Mutations in a minibinder against a Truepera antitoxin

The target is an antitoxin from Truepera, or possibly one domain of it.

Target sequence: MKRVGVREFKTKATALIAEERALVIEKHGKPVGFYIPLQQKDKAKAREAAERLEQALAGILQRTGLTREEFEQAWDEAGRHGA

Starting binder sequence: QSLLEELLSSKSLRKLLKEKKPDDPEVISLMEEIIEMYINMRQIVSAFSGSSSKKIKKLKKRAEYIGKFLIEFAKEVRKKKGSPFSIIFEEDLQ

Computed backbone of the complex, before any changes:
């Protein structure tokens, strides 16, 4: 994920927002926030999004040591409590 | 091992933040993957808006839960550290 300083984010906000990318916002090399872009409706972008979703999920499973089944079960439990 | 389960559970956010700092590289890296997952879930749901598919409805529900989790994570980090921590959604800048 792209990292930007708080000062750069304030100065270049319009250009950074136009990039449609998630950002880590840092102050003195420490994370102080995230920027989450608005996703546009597009079927071509949906196929790319599906590929990136699977990559992000694989990264989560690798970092946590969970199997896909365990992750899906944890997700379903959280959804029931949050519903 | 069960870090994701703890992060996805609202009652577990406080437990996780007691054990690790929010600027811990492990926490940040996991948050980056969760945000990537969230953005791509939202994009798929948006591309198929109005679909009656059970898969799309489930994906939408999951994305909404992650959005709520991200807001709660930022609140808990801010409370614990006393420092500003923000999650900025583009739609809130309109």
């Amino acid at each position: 994920m792209k990292r930007v300083g708080v000062r750069e984010f304030k100065t270049k906000a319009t250009a950074l927002i136009a990039e449609e990318r998630a950002l880590v916002i840092e102050k003195h090399g420490k994370p102080v926030g995230f920027y989450i872009p608005l996703q546009q409706k597009d079927k071509a972008k949906a196929r790319e999004a599906a590929e990136r979703l699977e990559q992000a999920l694989a990264g989560i499973l690798q970092r946590t040591g969970l199997t896909r089944e365990e992750f899906e079960q944890a997700w379903d439990e959280a959804g029931r409590h949050g519903a | 091992q069960s870090l994701l389960e703890e992060l996805l559970s609202s009652k577990s956010l406080r437990k996780l933040l007691k054990e690790k700092k929010p600027d811990d590289p492990e926490v940040i890296s996991l948050m980056e993957e969760i945000i990537e997952m969230y953005i791509n879930m939202r994009q798929i749901v948006s591309a198929f808006s109005g679909s009656s598919s059970k898969k799309i409805k489930k994906l939408k529900k999951r994305a909404e839960y992650i959005g709520k989790f991200l807001i709660e994570f930022a609140k808990e980090v801010r409370k614990k550290k006393g420092s500003p921590f923000s999650i900025i959604f583009e739609e809130d800048l309109q």

All structures and outcomes described here are computed predictions of the binding interface, not measurements.

1. Scoring L70D suggests much poorer binding to the target. Leu70, in the binder's fourth helix, only grazes target Ile36, as does the aspartate. Binder Ile39, however, loses contact with target Pro37 and Gln39. A charge at a hydrophobic site may disturb the packing that supports the interface. The starting design remains the parent sequence.

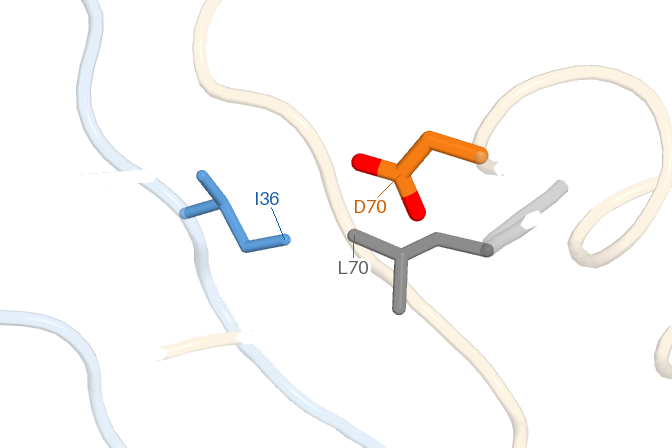
L70D beside target Ile36, with the old side chain in gray, the new one in orange and the target residue in blue. Here and below, any dashes link polar atoms that lie close in one sampled model; the description keeps to bonds found in a majority of the models.

2. The Q1L variant is predicted to leave this binder less able to bind the target. The binder's N-terminal glutamine has no stable partner, and leucine only brushes target Leu66, Glu70 and Ala74. At the other end of the chain, binder Leu93 loses target Ile17. The local contacts do not explain the decline, and the mutation is dropped.

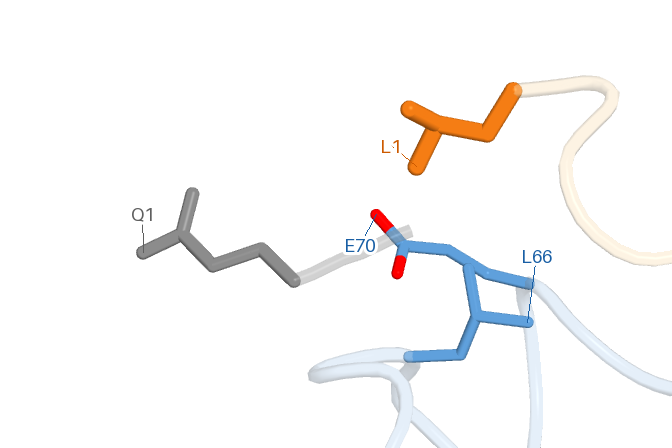
Q1L near target Leu66 and Glu70, with the old binder laid onto the new pose.

3. Introduced together, S9K and I35V are a predicted improvement for binding. Binder position 9, in the first helix, has no steady target contact before or after. In the third helix, the smaller valine keeps isoleucine's contacts with target Met1, Phe34 and Ile36. Binder Leu3 now reaches target Ala74 and Trp75, and binder Glu6 reaches Ala74, although the salt bridge from binder Lys58 to target Asp76 is lost. Neither mutation can be credited alone, and both enter the parent sequence.

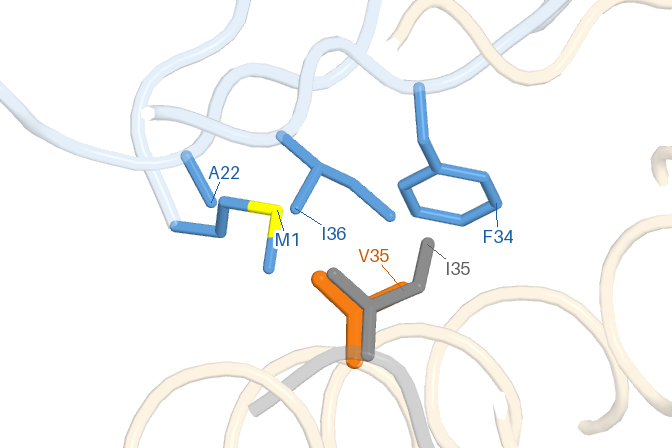
I35V among target Met1, Ala22, Phe34 and Ile36.

4. If Y38R and R42E are tested together, they are expected to come out about level with the parent sequence. Both lie in the binder's third helix. Tyr38 rests against target Ile36, which arginine scarcely reaches. Glu42 keeps Arg42's contact with target Gln39 but not its hydrogen bond. The two mutations could be individually neutral or could offset each other, and the pair is not kept.

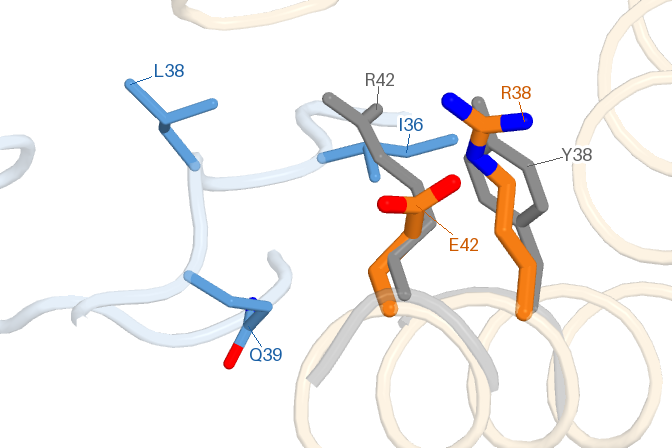
Y38R and R42E near target Ile36, Leu38 and Gln39.

5. Scoring R62F suggests poorer binding to the target. From the binder's fourth helix, Arg62 lies against target Trp75 and forms salt bridges with target Glu72 and Asp76. Phenylalanine preserves only the tryptophan contact, and binder Leu3 and Glu6 also lose their hold on that target helix. This acidic patch appears to need a positive partner, so arginine stays.

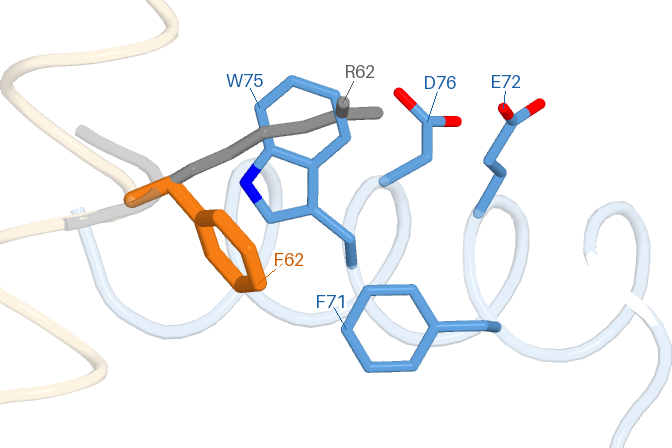
R62F beside target Phe71, Glu72, Trp75 and Asp76.

6. The L70A variant is predicted to leave this binder less able to bind the target. Alanine gives up leucine's marginal contact with target Ile36, and among several shifts elsewhere, binder Ile87 loses target Phe34. Since both alanine and aspartate fare worse at a position so weakly engaged with the target, leucine's bulk probably supports the binder's own fold. Leucine is retained.

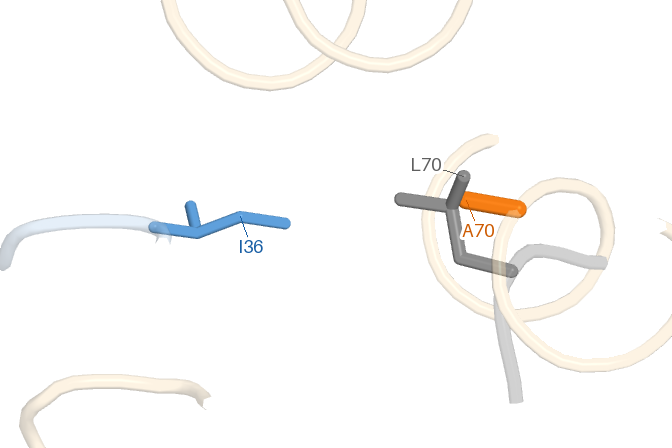
L70A near target Ile36.

7. Introduced into this binder, M31F is computed to be a roughly neutral change for binding. Methionine and phenylalanine both reach from the binder's third helix to target Phe34. The ring adds no new partner, and the site seems to accept either large hydrophobic side chain. The parent sequence keeps methionine.

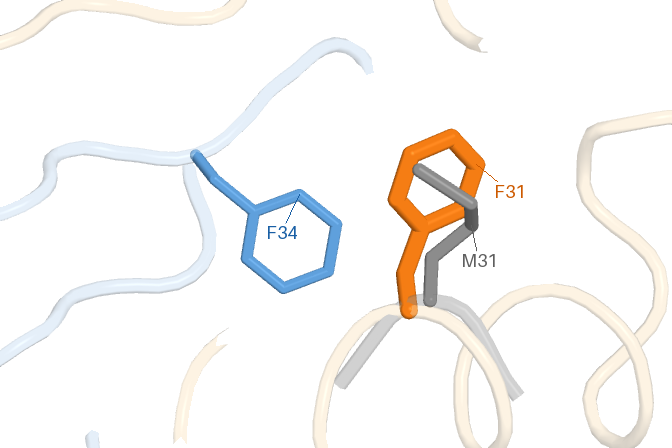
M31F against target Phe34.

8. If S10Y is tested, it is expected to come out ahead of the parent sequence. Ser10, in the loop after the binder's first helix, hardly reaches target Leu66. Tyrosine lies against both Leu66 and target Glu70, and binder Leu13 also gains contact with Leu66. The ring plausibly covers hydrophobic surface that serine leaves open, while its hydroxyl suits a polar edge. The mutation joins the parent sequence.

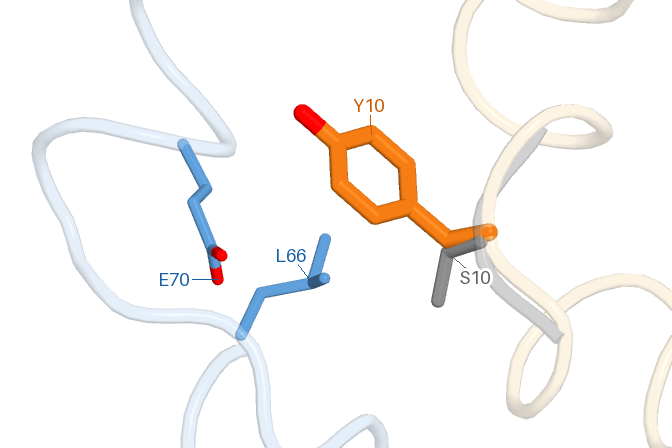
S10Y beside target Leu66 and Glu70.

9. Scoring E32D suggests poorer binding to the target. Glu32, in the binder's third helix, touches target Met1, Val24 and Phe34 and forms a salt bridge with target Arg3. Aspartate has the same charge but is one methylene shorter, and it retains only Met1. The charge apparently helps only if it can reach its partner, and the mutation is discarded.

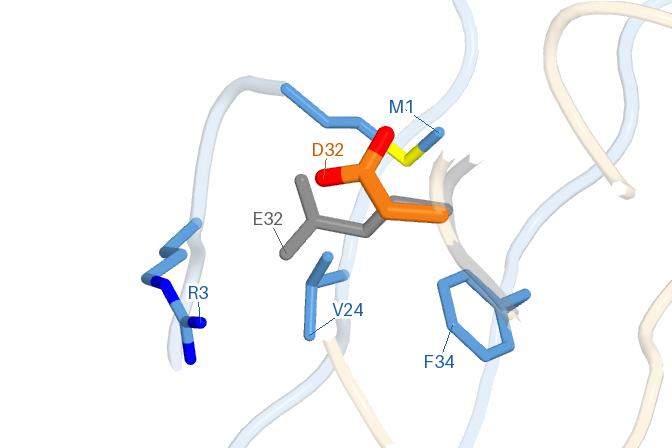
E32D among target Met1, Arg3, Val24 and Phe34.

10. The N40D variant is predicted to leave this binder less able to bind the target. Asn40, in the binder's third helix, sits against target Ala49, Arg52 and Leu53. Aspartate gains a salt bridge with Arg52 but loses Leu53, while binder Leu3 and Glu6 lose their contacts around target Ala74. The ion pair may not repay the cost of stripping water from a carboxylate in a partly hydrophobic site. Asparagine stays.

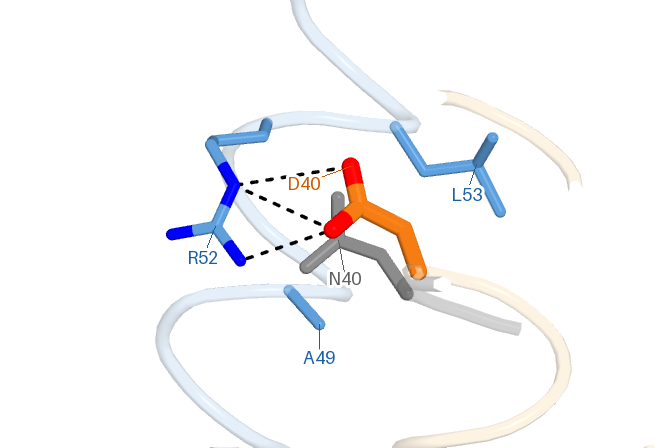
N40D beside target Ala49, Arg52 and Leu53.

11. Introduced together, E36K and I88K are a predicted setback for binding. In the binder's third helix, Glu36 contacts target Met1, whereas lysine only skims Met1 and target Ala56. In the binder's strand, Lys88 preserves the backbone hydrogen bonds to target Phe34 and Ile36 but loses isoleucine's contact with target Tyr35. Binder Glu90 also loses its hydrogen bond to that tyrosine. Weaker packing beside the paired strands is a plausible cause, but the mutations are not separated, and neither is kept.

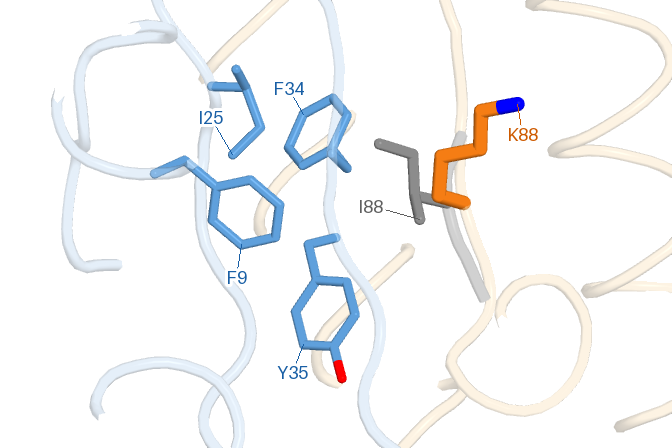
I88K near target Phe9, Ile25, Phe34 and Tyr35.

12. If Y38S and F89I are tested together, they are expected to come out far behind the parent sequence. Tyr38 in the binder's third helix and Phe89 in its strand both bear on target Ile36. Serine loses that contact, while isoleucine keeps it, and binder Ile39 parts from target Pro37. Removing two aromatic rings probably leaves this hydrophobic cluster underfilled, though the share of each is unknown. Both mutations are dropped.

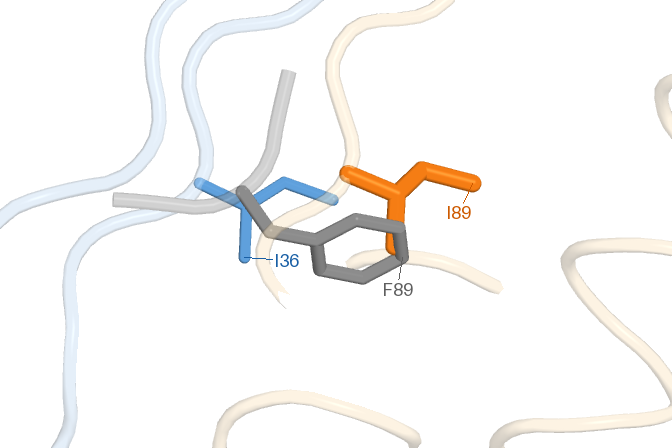
F89I against target Ile36.

13. Scoring I87W suggests much poorer binding to the target. Ile87, in the binder's strand, fits against target Phe34 and Ile36. Tryptophan meets target Val32 and Gly33 instead, while binder Met31 loses Phe34 and binder Glu32 loses target Met1. The indole seems too large for the original site and appears to displace its neighbors. Isoleucine is retained.

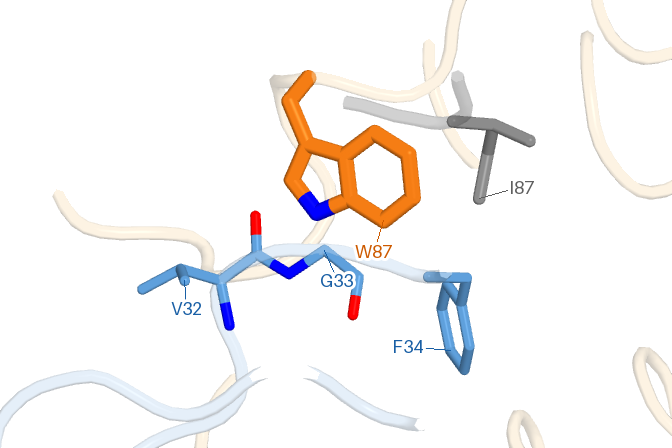
I87W near target Val32, Gly33 and Phe34, with the old binder laid onto the new pose.

14. The E32L variant is predicted to leave this binder less able to bind the target. Leucine reproduces glutamate's contacts with target Met1, Val24 and Phe34 but cannot form the salt bridge with target Arg3. Aspartate and leucine both lose that bridge and both fare worse, which suggests that binder position 32 needs length and negative charge together. Glutamate stays.

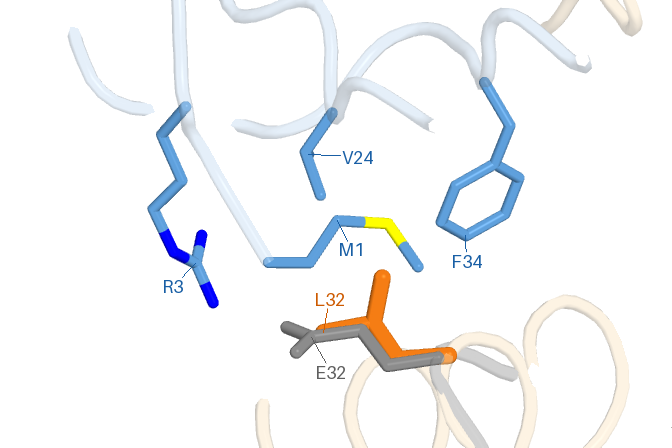
E32L among target Met1, Arg3, Val24 and Phe34.

15. Introduced into this binder, E91I is a predicted setback for binding. Glu91, in the loop after the binder's strand, touches target Leu38, whereas isoleucine finds no steady partner. The adjacent binder Glu90 loses its contact with target Pro37 and its hydrogen bond to the Leu38 backbone. A β-branched residue may shift the loop away from the target, and the mutation is not kept.

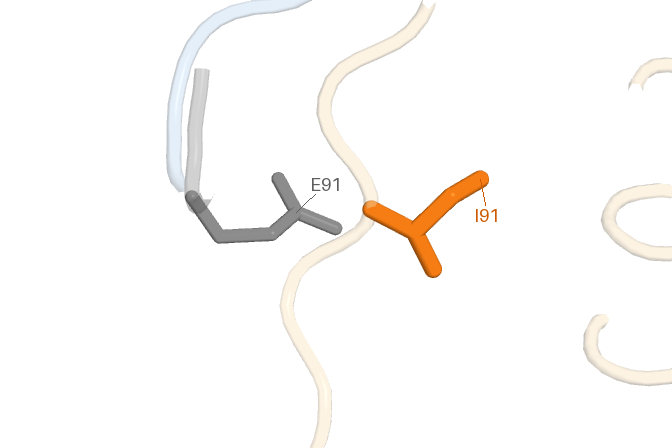
E91I, with the old binder laid onto the new pose and no target residue close enough to be drawn.

16. If R42E is tested alone, it is expected to come out ahead of the parent sequence. Binder Arg42 lies against target Gln39, which glutamate only grazes, and the one new contact is between binder Leu16 and target Thr64. These contacts do not readily explain the gain, though a negative charge may suit a target segment carrying Lys41, Lys43 and Lys45. The level result in variant 4 hints that Y38R offsets the benefit, but that parent sequence also lacks Tyr10. R42E is carried forward.

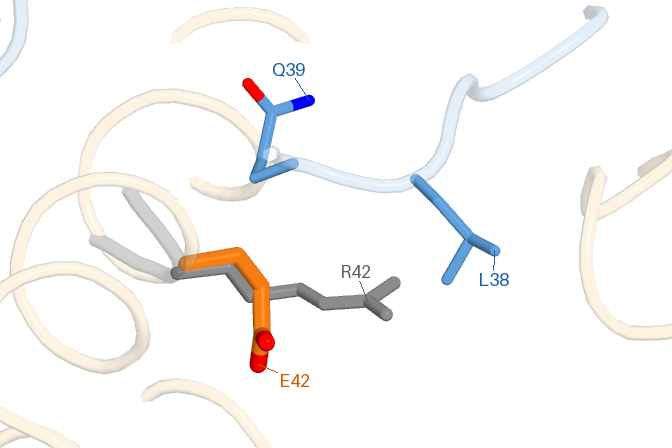
R42E near target Leu38 and Gln39.

17. Scoring E33S with E42Q suggests poorer binding to the target. Glu33, in the binder's third helix, contacts target Gly59 and Ile60 and forms a salt bridge with target Arg63; serine keeps only Ile60. Glutamine at binder position 42 sits more closely against target Gln39 but removes the negative charge. The lost salt bridge is a plausible cause, although either mutation could contribute. Both glutamates stay.

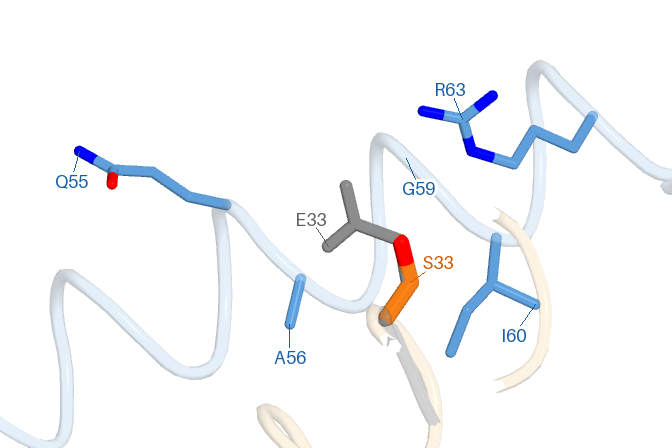
E33S near target Gln55, Ala56, Gly59, Ile60 and Arg63.

18. The variant combining M41I and F89L is predicted to leave this binder far less able to bind the target. Met41, in the binder's third helix, spans target Leu53 and Trp75, whereas the shorter isoleucine reaches only Leu53. Binder Leu89 keeps phenylalanine's contact with target Ile36, but binder Leu13 and Leu16 lose target Thr64. Both variants that replace Phe89 fall far behind, which hints that its ring matters, yet each carries a second mutation. The pair is discarded.

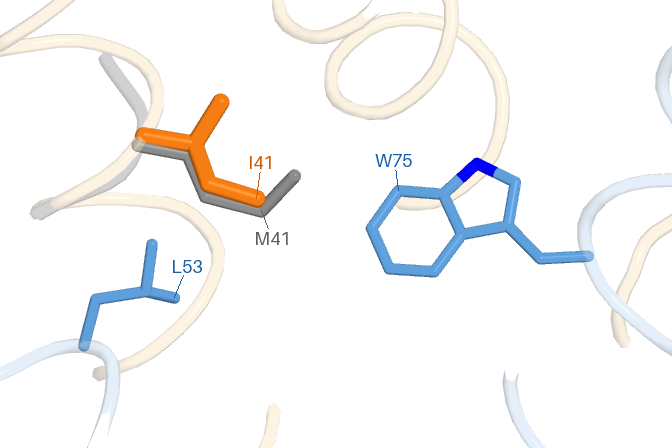
M41I beside target Leu53 and Trp75.

19. Introduced into this binder, S46V is a predicted setback for binding. Ser46, late in the binder's third helix, lightly touches target Gln39, Gln40 and Lys41. Valine engages all three more fully, but binder Phe48 loses target Ala46 and binder Leu16 loses target Thr64. Added hydrophobic bulk seems to bring little to this polar loop and may shift the helix. Serine is retained.

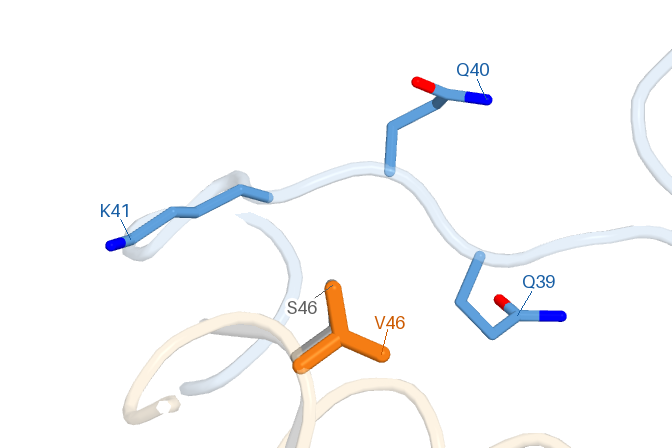
S46V beside target Gln39, Gln40 and Lys41.

The best design is variant 16, which carries S9K, S10Y, I35V and R42E. Its modelled interface is confident, and it is predicted to bind far better than the starting design.

Final binder sequence: QSLLEELLKYKSLRKLLKEKKPDDPEVISLMEEIVEMYINMEQIVSAFSGSSSKKIKKLKKRAEYIGKFLIEFAKEVRKKKGSPFSIIFEEDLQ

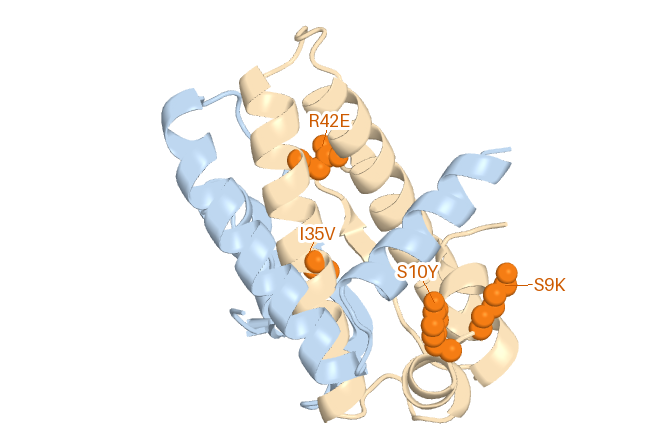
The final complex, with the target in pale blue, the binder in pale orange and the side chains that differ from the start as orange spheres.

The predictions favor a binder that grips both the target's strand and its helices. Binder residues 86 to 90 pair through their backbone with target Val32, Phe34 and Ile36. Hydrophobic side chains surround this pairing: methionine or phenylalanine at binder position 31, the compact Val35 and Ile87, and probably Ile88 and the rings of Tyr38 and Phe89. Binder Leu70 appears to support them. On the helical side, binder Met37 and Met41 reach target Leu53 and Trp75, and Tyr10 covers target Leu66.

The favored charges are long enough to meet their partners: binder Glu32 with target Arg3, binder Arg62 with target Glu72 and Asp76, and probably binder Glu33 with target Arg63. The models also prefer glutamate at binder positions 42 and 91, neutral asparagine at 40 and serine at 46. They disfavor breaking these salt bridges, shrinking or charging Leu70, and crowding position 87. A new salt bridge or extra hydrophobic contact does not by itself improve predicted binding, particularly when established contacts are lost with it.